The target is a DUF3179 domain-containing (seleno)protein from an unclassified Photobacterium.

Target sequence: MAFIFKLAISYQAYYDEPTFPTVEYKDTRLPGKEKIWGLNVGEDYVAYTECFVCQHQAPINVVIGAQDIVLHFDETYESLGVFYNHTGKYIQDINCFGETESGRLARVETVKAGAYWIIWSDFFPQTDVNRL

Starting nanobody sequence, numbered sequentially along the chain: QVQLQESGGGLVQAGGSLRLSCAASGRTSSLQRMGWFRQAPGKEREFVAAINTATGSTYDADSVKGRFAISRDNAKNTVYLQMNSLKPEDTAVYYCAAQRRYVGGLSPTDFAYWGQGTQVTVSS

Predicted structure:
Amino acid sequence: MAFIFKLAISYQAYYDEPTFPTVEYKDTRLPGKEKIWGLNVGEDYVAYTECFVCQHQAPINVVIGAQDIVLHFDETYESLGVFYNHTGKYIQDINCFGETESGRLARVETVKAGAYWIIWSDFFPQTDVNRL
Amino acid sequence: QVQLQESGGGLVQAGGSLRLSCAASGRTSSLQRMGWFRQAPGKEREFVAAINTATGSTYDADSVKGRFAISRDNAKNTVYLQMNSLKPEDTAVYYCAAQRRYVGGLSPTDFAYWGQGTQVTVSS
């Protein structure tokens, strides 16, 4: 219930409201209307600012939820690909389909594009954030 | 805060071996990756090898692939660089470095914590 309700609030706030009356701005690490890419692996939640993502031309290899994860921003489609890296090695090259020299990597399905920080952080107060 | 202390550098003949150690102390749970960079006189620091502290996944620079091996001892918060088949061009100051969670890159600017460095000299 709360997840669906918060998504509905976020959709409405996106179109017409500068703030949303039922959502308190508690986490001030980012501006409330800062747009982020949010994701989780297990219980490990993290938000990336659009500026951080767009400025990284090479794949971003990180650990989320005790899993090796690779992020890839495709400038052509303006989309963030997020994949499980089961190869045990650092990924230097990957395409938007998750294809590497070691084969195709499985996609992480929890990615939320263009979420507002105030909504994301209220719904997932445990989230970490990475920014420029 | 995280502190890094290297050991194991020295002088070695070409073709020989050395093992570097880097012990981490402080808030090591905030780290994602530990690794090694090196800097020869007049050159920029270059990446050598890294290991993810939680997963054990590794990456070696092409210039050392097959000759150097990075490993870890989680109980001691220590990483090791086994350097075999050393060449004179491997001569450099070797720095241990550590990366905070979620950063992801392998450039020097992606690493927040640095050791003081240990000299490795490979003679002809």

All structures and binding effects here are predictions rather than measurements, and they may be mistaken.

The first step swaps the binder's asparagine 52 to arginine, in the CDR2 loop, and the predicted effect is strongly negative. In the starting design, which serves as the baseline, Asn52 rests against target Val63 and hydrogen-bonds to target Asp68. Arginine could in principle pair with that aspartate, but the variant has no reliable modelled position on the target. The site may lack room for so long a side chain.

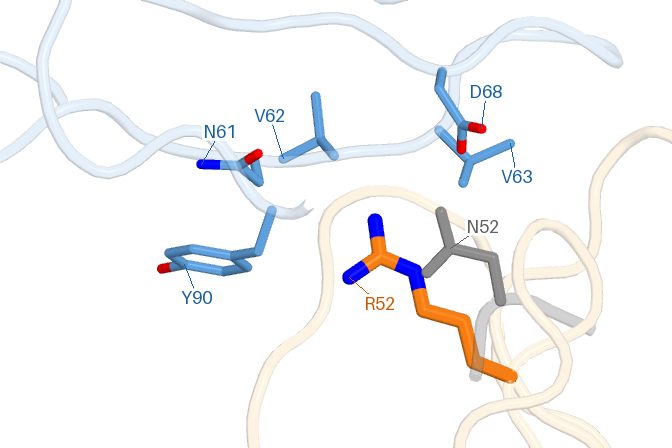
Asparagine 52 to arginine, with the old side chain in gray, the new one in orange, and target residues including Val63 and Asp68 in blue. Here and below, any dashes link polar atoms that lie close in one sampled model; a bond that most other predictions lack is treated as absent in the text.

The next step combines glutamine 32 to asparagine, asparagine 52 to tyrosine and tyrosine 102 to isoleucine. The predicted effect is large and negative. In the baseline, CDR1's Gln32 lies against target Val62 and Val63 and bonds to the latter's backbone. CDR3's Tyr102 hydrogen-bonds to target Asp44 and Asp128 while nestling against target Val46, Tyr48 and Ile64. Isoleucine cannot make those side-chain bonds, but with all three loops altered and no dependable complex, the blame cannot be assigned.

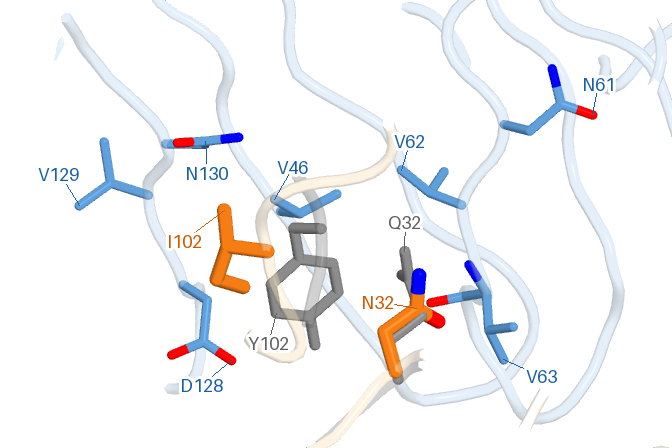
Tyrosine 102 to isoleucine and glutamine 32 to asparagine, overlaid on the baseline pose near target Val46, Val63 and Asp128.

Swapping glutamine 32 to tyrosine, asparagine 52 to tyrosine and glycine 105 to serine also has a strongly negative predicted effect. The two amides that flank target Val63 become bulky rings, while the binder's Gly105, which only grazes target Tyr90, gains a side chain. Crowding is plausible, though the variant's placement is too uncertain to show it.

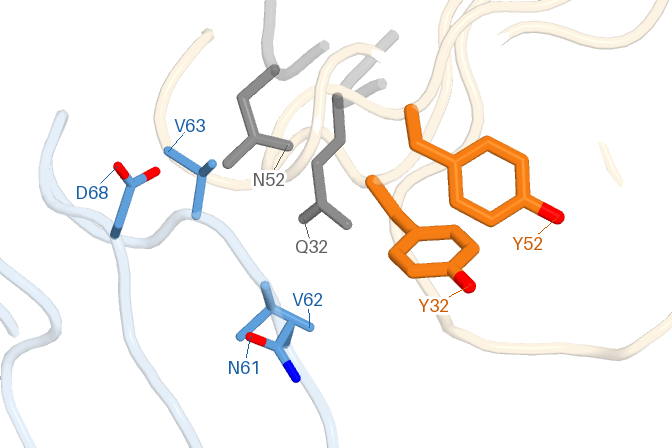
Glutamine 32 to tyrosine and asparagine 52 to tyrosine, with target Val62, Val63 and Asp68.

Glutamine 32 to tryptophan comes with threonine 55 to asparagine and threonine 58 to leucine. Their predicted effect is sharply negative, and no clear binding arrangement emerges. In CDR2, Thr55 touches target Val63 and Gln67 and hydrogen-bonds to target Asp68, whereas Thr58 hardly reaches the target. The swaps at 32 and 55 thus have more to disturb, but neither is tested alone.

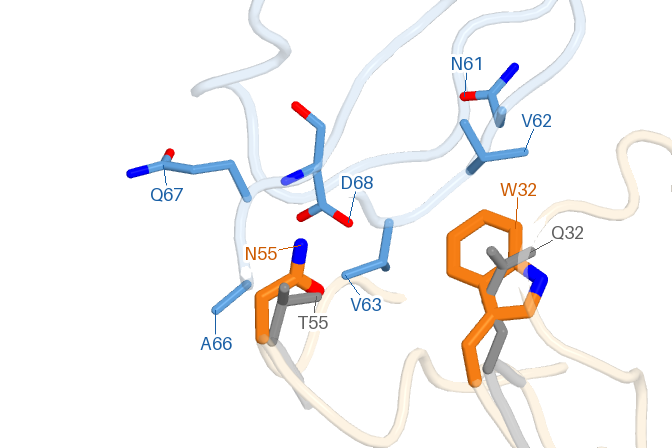
Glutamine 32 to tryptophan and threonine 55 to asparagine, overlaid on the baseline pose near target Val63, Gln67 and Asp68.

For asparagine 52 to alanine, tyrosine 102 to serine and leucine 106 to methionine, the predicted effect is strongly negative. Alanine cannot bond to target Asp68, and serine probably falls short of the acids that the binder's Tyr102 reaches. Methionine is a milder change for Leu106, which leans on target Tyr90 from CDR3. Without a trustworthy structure or separate tests, their shares remain unknown.

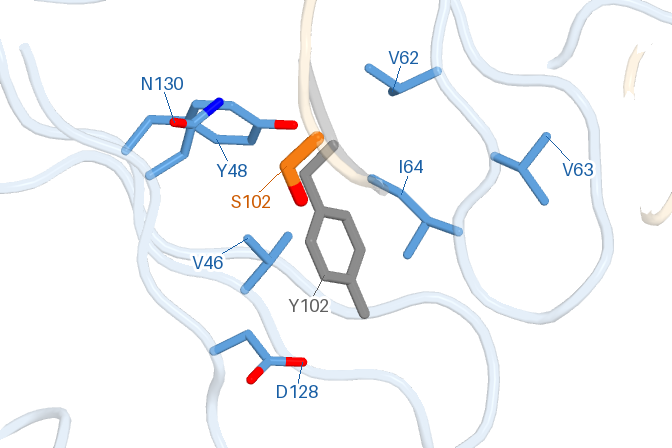
Tyrosine 102 to serine, overlaid on the baseline pose near target Val46, Tyr48 and Asp128.

A single swap in CDR1, arginine 33 to serine, has a negative predicted effect. The binder's Arg33 hydrogen-bonds to the backbone of target Asn61 and lies against target Tyr90. The variant cannot be placed with confidence, perhaps because serine is too short to do either job.

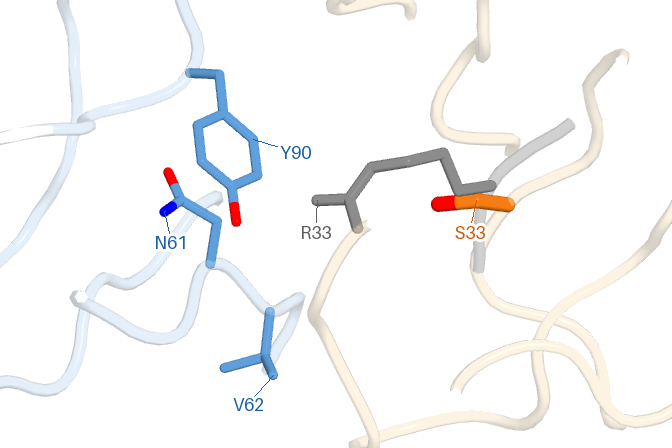
Arginine 33 to serine, with target Asn61, Val62 and Tyr90.

With arginine 33 to alanine, the predicted effect is strongly negative. Alanine has no side-chain donor for target Asn61 and little surface to offer target Tyr90, which again suggests that arginine's reach and bonding matter. The complex is uncertain, so contacts cannot explain why alanine fares worse than serine.

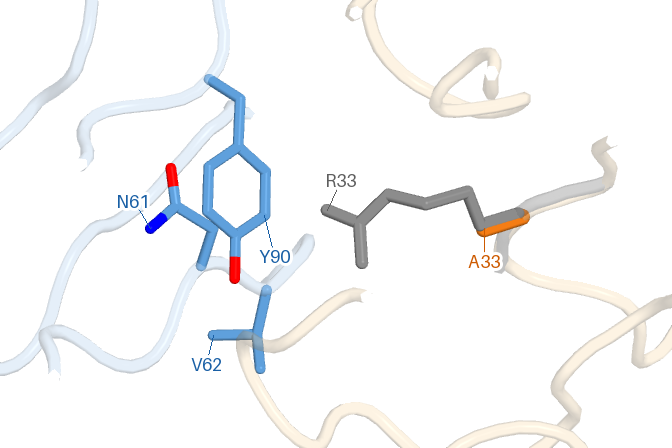
Arginine 33 to alanine, overlaid on the baseline pose near target Asn61, Val62 and Tyr90.

Arginine 33 to aspartate reverses the charge, and the predicted effect is negative. This variant does settle on the target, but its Asp33 makes no lasting contact. The binder also loses the hydrogen bonds from Asn52 to target Asp68 and from the Gly104 backbone to target Tyr90, although its Tyr102 gains contact with target Val63. Since aspartate costs less than alanine, charge alone seems not to explain this position.

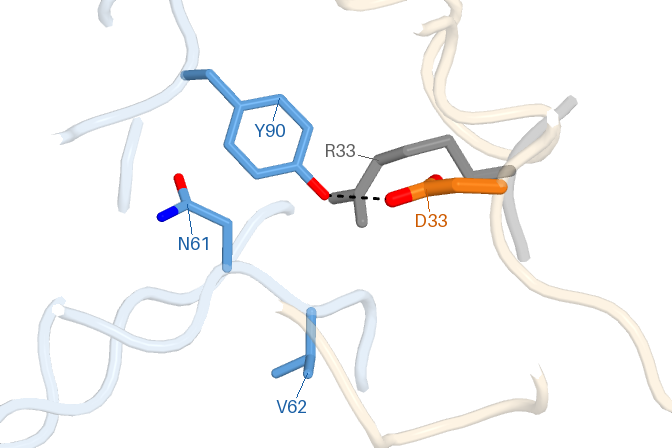
Arginine 33 to aspartate, with target Asn61, Val62 and Tyr90.

The following step joins serine 57 to aspartate, glycine 105 to alanine and leucine 106 to lysine. The predicted effect is heavily negative, leaving no credible complex. The binder's Ser57 hydrogen-bonds to target Asp68 and touches target Gly88, so an aspartate there might be repelled by the neighbouring acid. Lysine also brings a charge to a hydrophobic contact with target Tyr90. Any of the swaps could contribute.

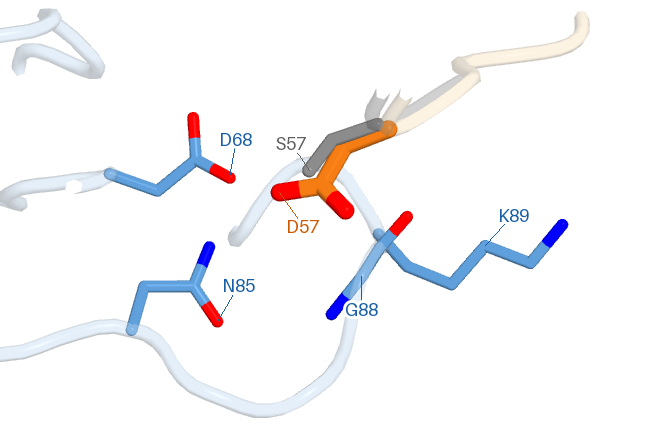
Serine 57 to aspartate, overlaid on the baseline pose near target Asp68, Gly88 and Lys89.

Tyrosine 102 to glycine, made alone, has a strongly negative predicted effect. It removes the ring that lies against target Val46, Tyr48 and Ile64, along with the hydroxyl that bonds to target Asp44 and Asp128. The variant finds no convincing position, which suggests that this side chain anchors CDR3, although glycine may also loosen the loop.

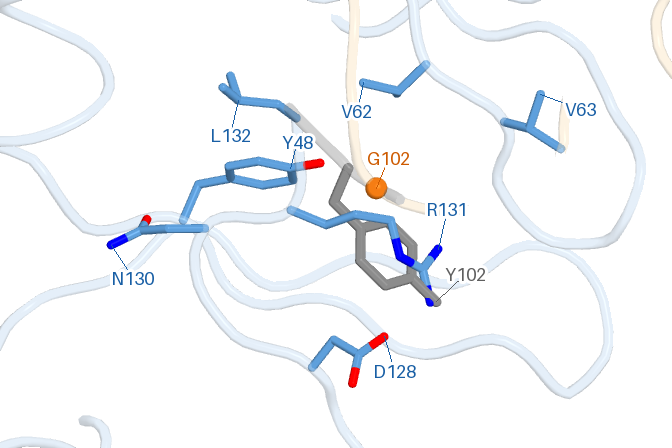
Tyrosine 102 to glycine, with target Tyr48, Asp128 and Asn130.

Three CDR2 neighbours change together: serine 57 to glutamine, threonine 58 to asparagine and tyrosine 59 to methionine. The predicted effect is positive. Gln57 trades serine's hydrogen bond for packing along target Asp68, Lys89 and Tyr90, and Asn58 only brushes that tyrosine. Met59 stays against target Tyr90 and Gln92, without the old hydrogen bond to the latter.

Elsewhere, the binder's Asp110 gains a hydrogen bond to target His56, its Gln32 stops packing against target Val63, and its Asn52 loses the bond to target Asp68. Flexible, uncharged side chains may fit this surface better, though no single swap can take the credit. All three are carried forward as the new baseline.

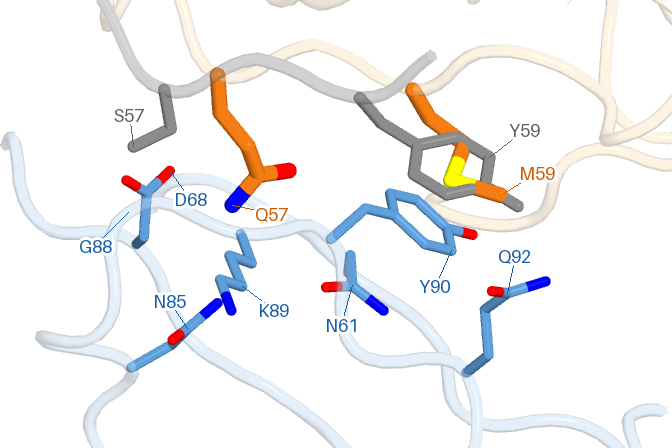
Serine 57 to glutamine and tyrosine 59 to methionine, with target Asp68, Lys89, Tyr90 and Gln92.

Next come arginine 33 to tryptophan, asparagine 58 to methionine and leucine 106 to valine, with a large negative predicted effect. All three positions face target Tyr90. A rigid tryptophan may fail to reproduce arginine's bond to target Asn61, and valine has less reach than leucine, but the complex is too uncertain to confirm either idea.

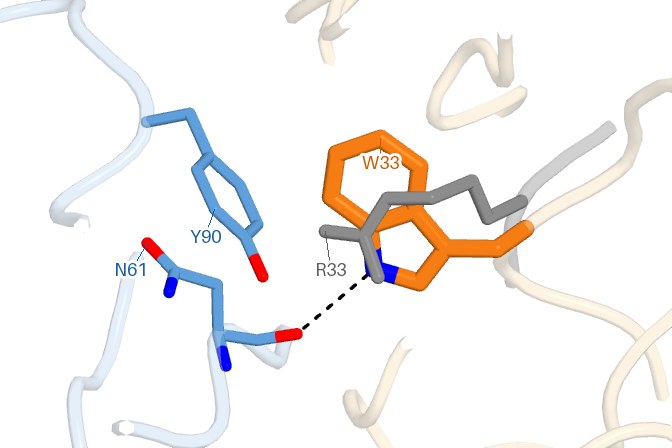
Arginine 33 to tryptophan, with target Asn61 and Tyr90.

For tyrosine 102 to valine, the predicted effect is sharply negative, and the binder has no well-defined placement. Valine is hydrophobic but short, and its side chain cannot bond to target Asp44 or Asp128. Nonpolar character alone appears insufficient here.

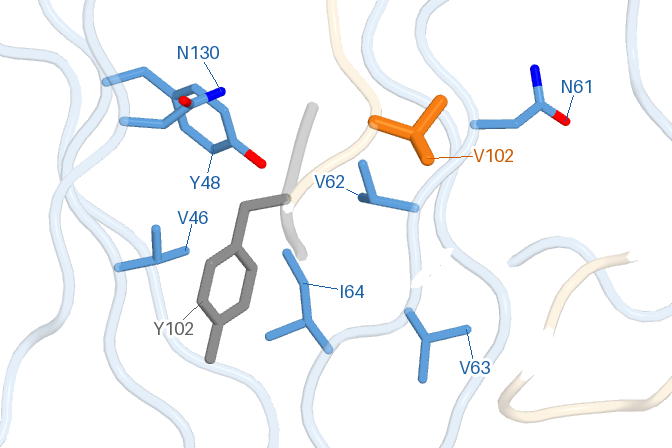
Tyrosine 102 to valine, overlaid on the baseline pose near target Val46, Tyr48 and Ile64.

With tyrosine 102 to histidine, the predicted effect is roughly neutral. His102 keeps the hydrogen bonds to target Asp44 and Asp128, and its backbone still bonds to target Tyr48 and Asn130. Its smaller ring packs only against target Val46 and Asp128, so a ring that bonds to both acids may matter more than broad packing. The baseline keeps tyrosine.

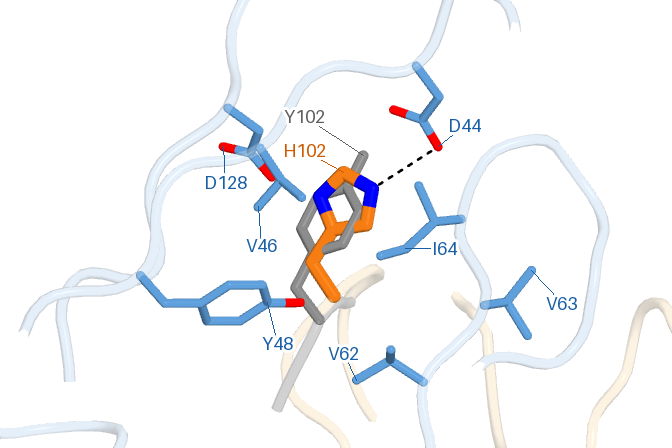
Tyrosine 102 to histidine, with target Asp44, Val46, Tyr48 and Asp128.

Valine 103 to arginine, one position along CDR3, gives a negative predicted effect. Val103 only skims target Phe52, Ile60, Val62 and Asn130, whereas arginine rests on Phe52 and bonds to the backbone of target Arg131. These added contacts do not explain the decline. One possibility is the cost of placing a charge beside a largely hydrophobic patch.

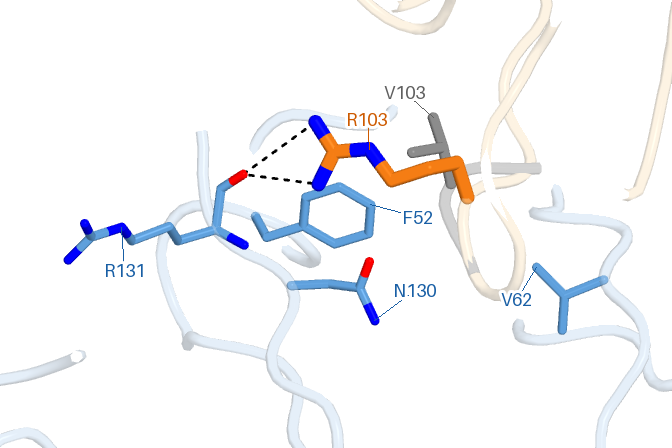
Valine 103 to arginine, with target Phe52, Val62, Asn130 and Arg131.

Combining glutamine 32 to tyrosine, leucine 106 to isoleucine and aspartate 110 to tryptophan has a strongly negative predicted effect. At stake are the binder's hydrogen bonds from Gln32 to the backbone of target Asn61 and Val63 and from Asp110 to target His56, plus Leu106's fit against target Tyr90. No reliable complex emerges, and the three contributions cannot be separated.

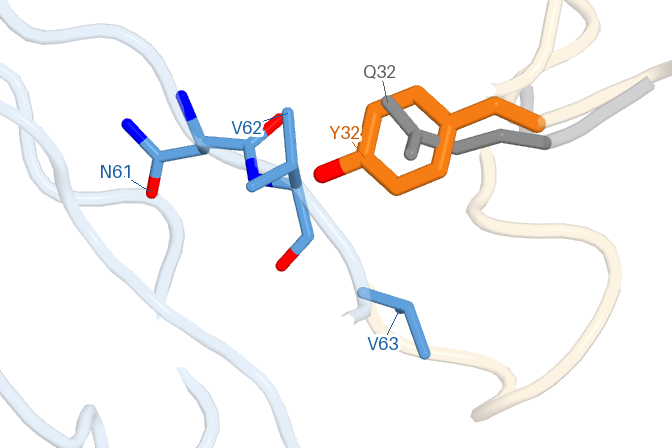
Glutamine 32 to tyrosine, overlaid on the baseline pose near target Asn61, Val62 and Val63.

Swapping glycine 104 to aspartate in CDR3 has a positive predicted effect. Glycine bonds to target Asn61 and Tyr90 through its backbone alone. Aspartate hydrogen-bonds to the same partners and adds packing against both and against target Ile60, plausibly filling space that glycine leaves empty.

The binder's Gln32 and Asn52 also regain packing with target Val63, and Asn52 recovers its bond to target Asp68. In exchange, its Arg33 and Gln57 no longer rest on target Tyr90, and its Met59 leaves target Gln92. This swap joins the baseline.

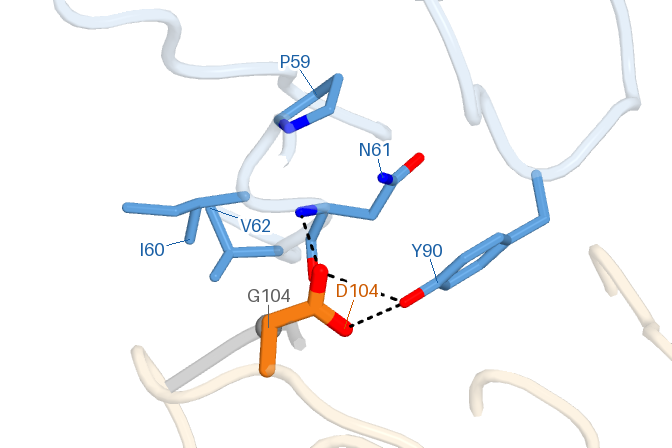
Glycine 104 to aspartate, with target Ile60, Asn61 and Tyr90.

For arginine 101 to histidine, the predicted effect is strongly negative. CDR3's Arg101 forms a salt bridge with target Asp44. Histidine is shorter and mostly uncharged at neutral pH, so it probably cannot sustain that pairing, though the variant's position is too doubtful to check.

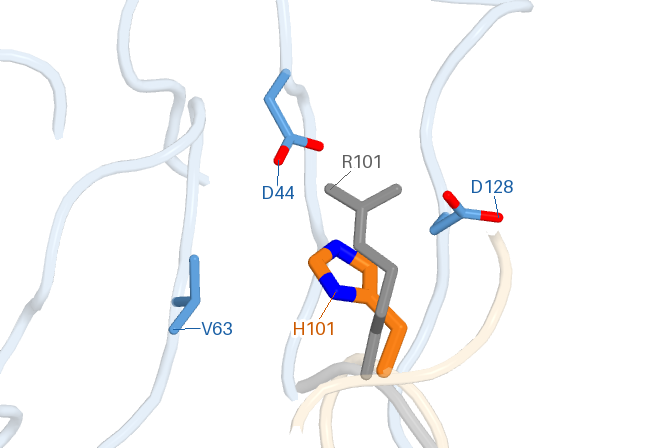
Arginine 101 to histidine, overlaid on the baseline pose near target Asp44, Val63 and Asp128.

The best design overall carries serine 57 to glutamine, threonine 58 to asparagine, tyrosine 59 to methionine and glycine 104 to aspartate. Relative to the start, the predicted effect is strongly positive, and the interface is modelled with moderate confidence.

Final nanobody sequence: QVQLQESGGGLVQAGGSLRLSCAASGRTSSLQRMGWFRQAPGKEREFVAAINTATGQNMDADSVKGRFAISRDNAKNTVYLQMNSLKPEDTAVYYCAAQRRYVDGLSPTDFAYWGQGTQVTVSS

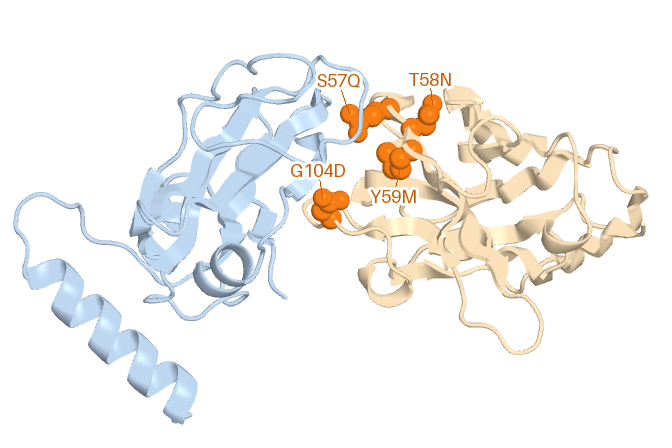
The whole final complex, with the target in pale blue, the binder in pale orange and the side chains that differ from the start as orange spheres.

Against this target, the predictions favor a CDR3 that engages target Asp44 and Asp128, with arginine at 101 and a hydrogen-bonding ring, tyrosine or histidine, at 102. They favor aspartate over glycine at 104 and a retained arginine at 33, both bonding to the backbone of target Asn61. In CDR2, the preferred design surrounds target Asp68 with the neutral donors Asn52, Thr55 and Gln57, all bonded to it in the final model. The binder's Gln32 lies along target Val62 and Val63, and its hydrophobic Met59 and Leu106 rest on target Tyr90, though positions 32, 55, 57, 59 and 106 are tested only in combinations.

The predictions argue against small or aliphatic residues at 102, short side chains at 33, histidine at 101, and arginine at 52 or 103. Bulky rings at 32, 33 or 52 and an acid at 57 also look unfavorable, but that evidence comes only from steps with several swaps.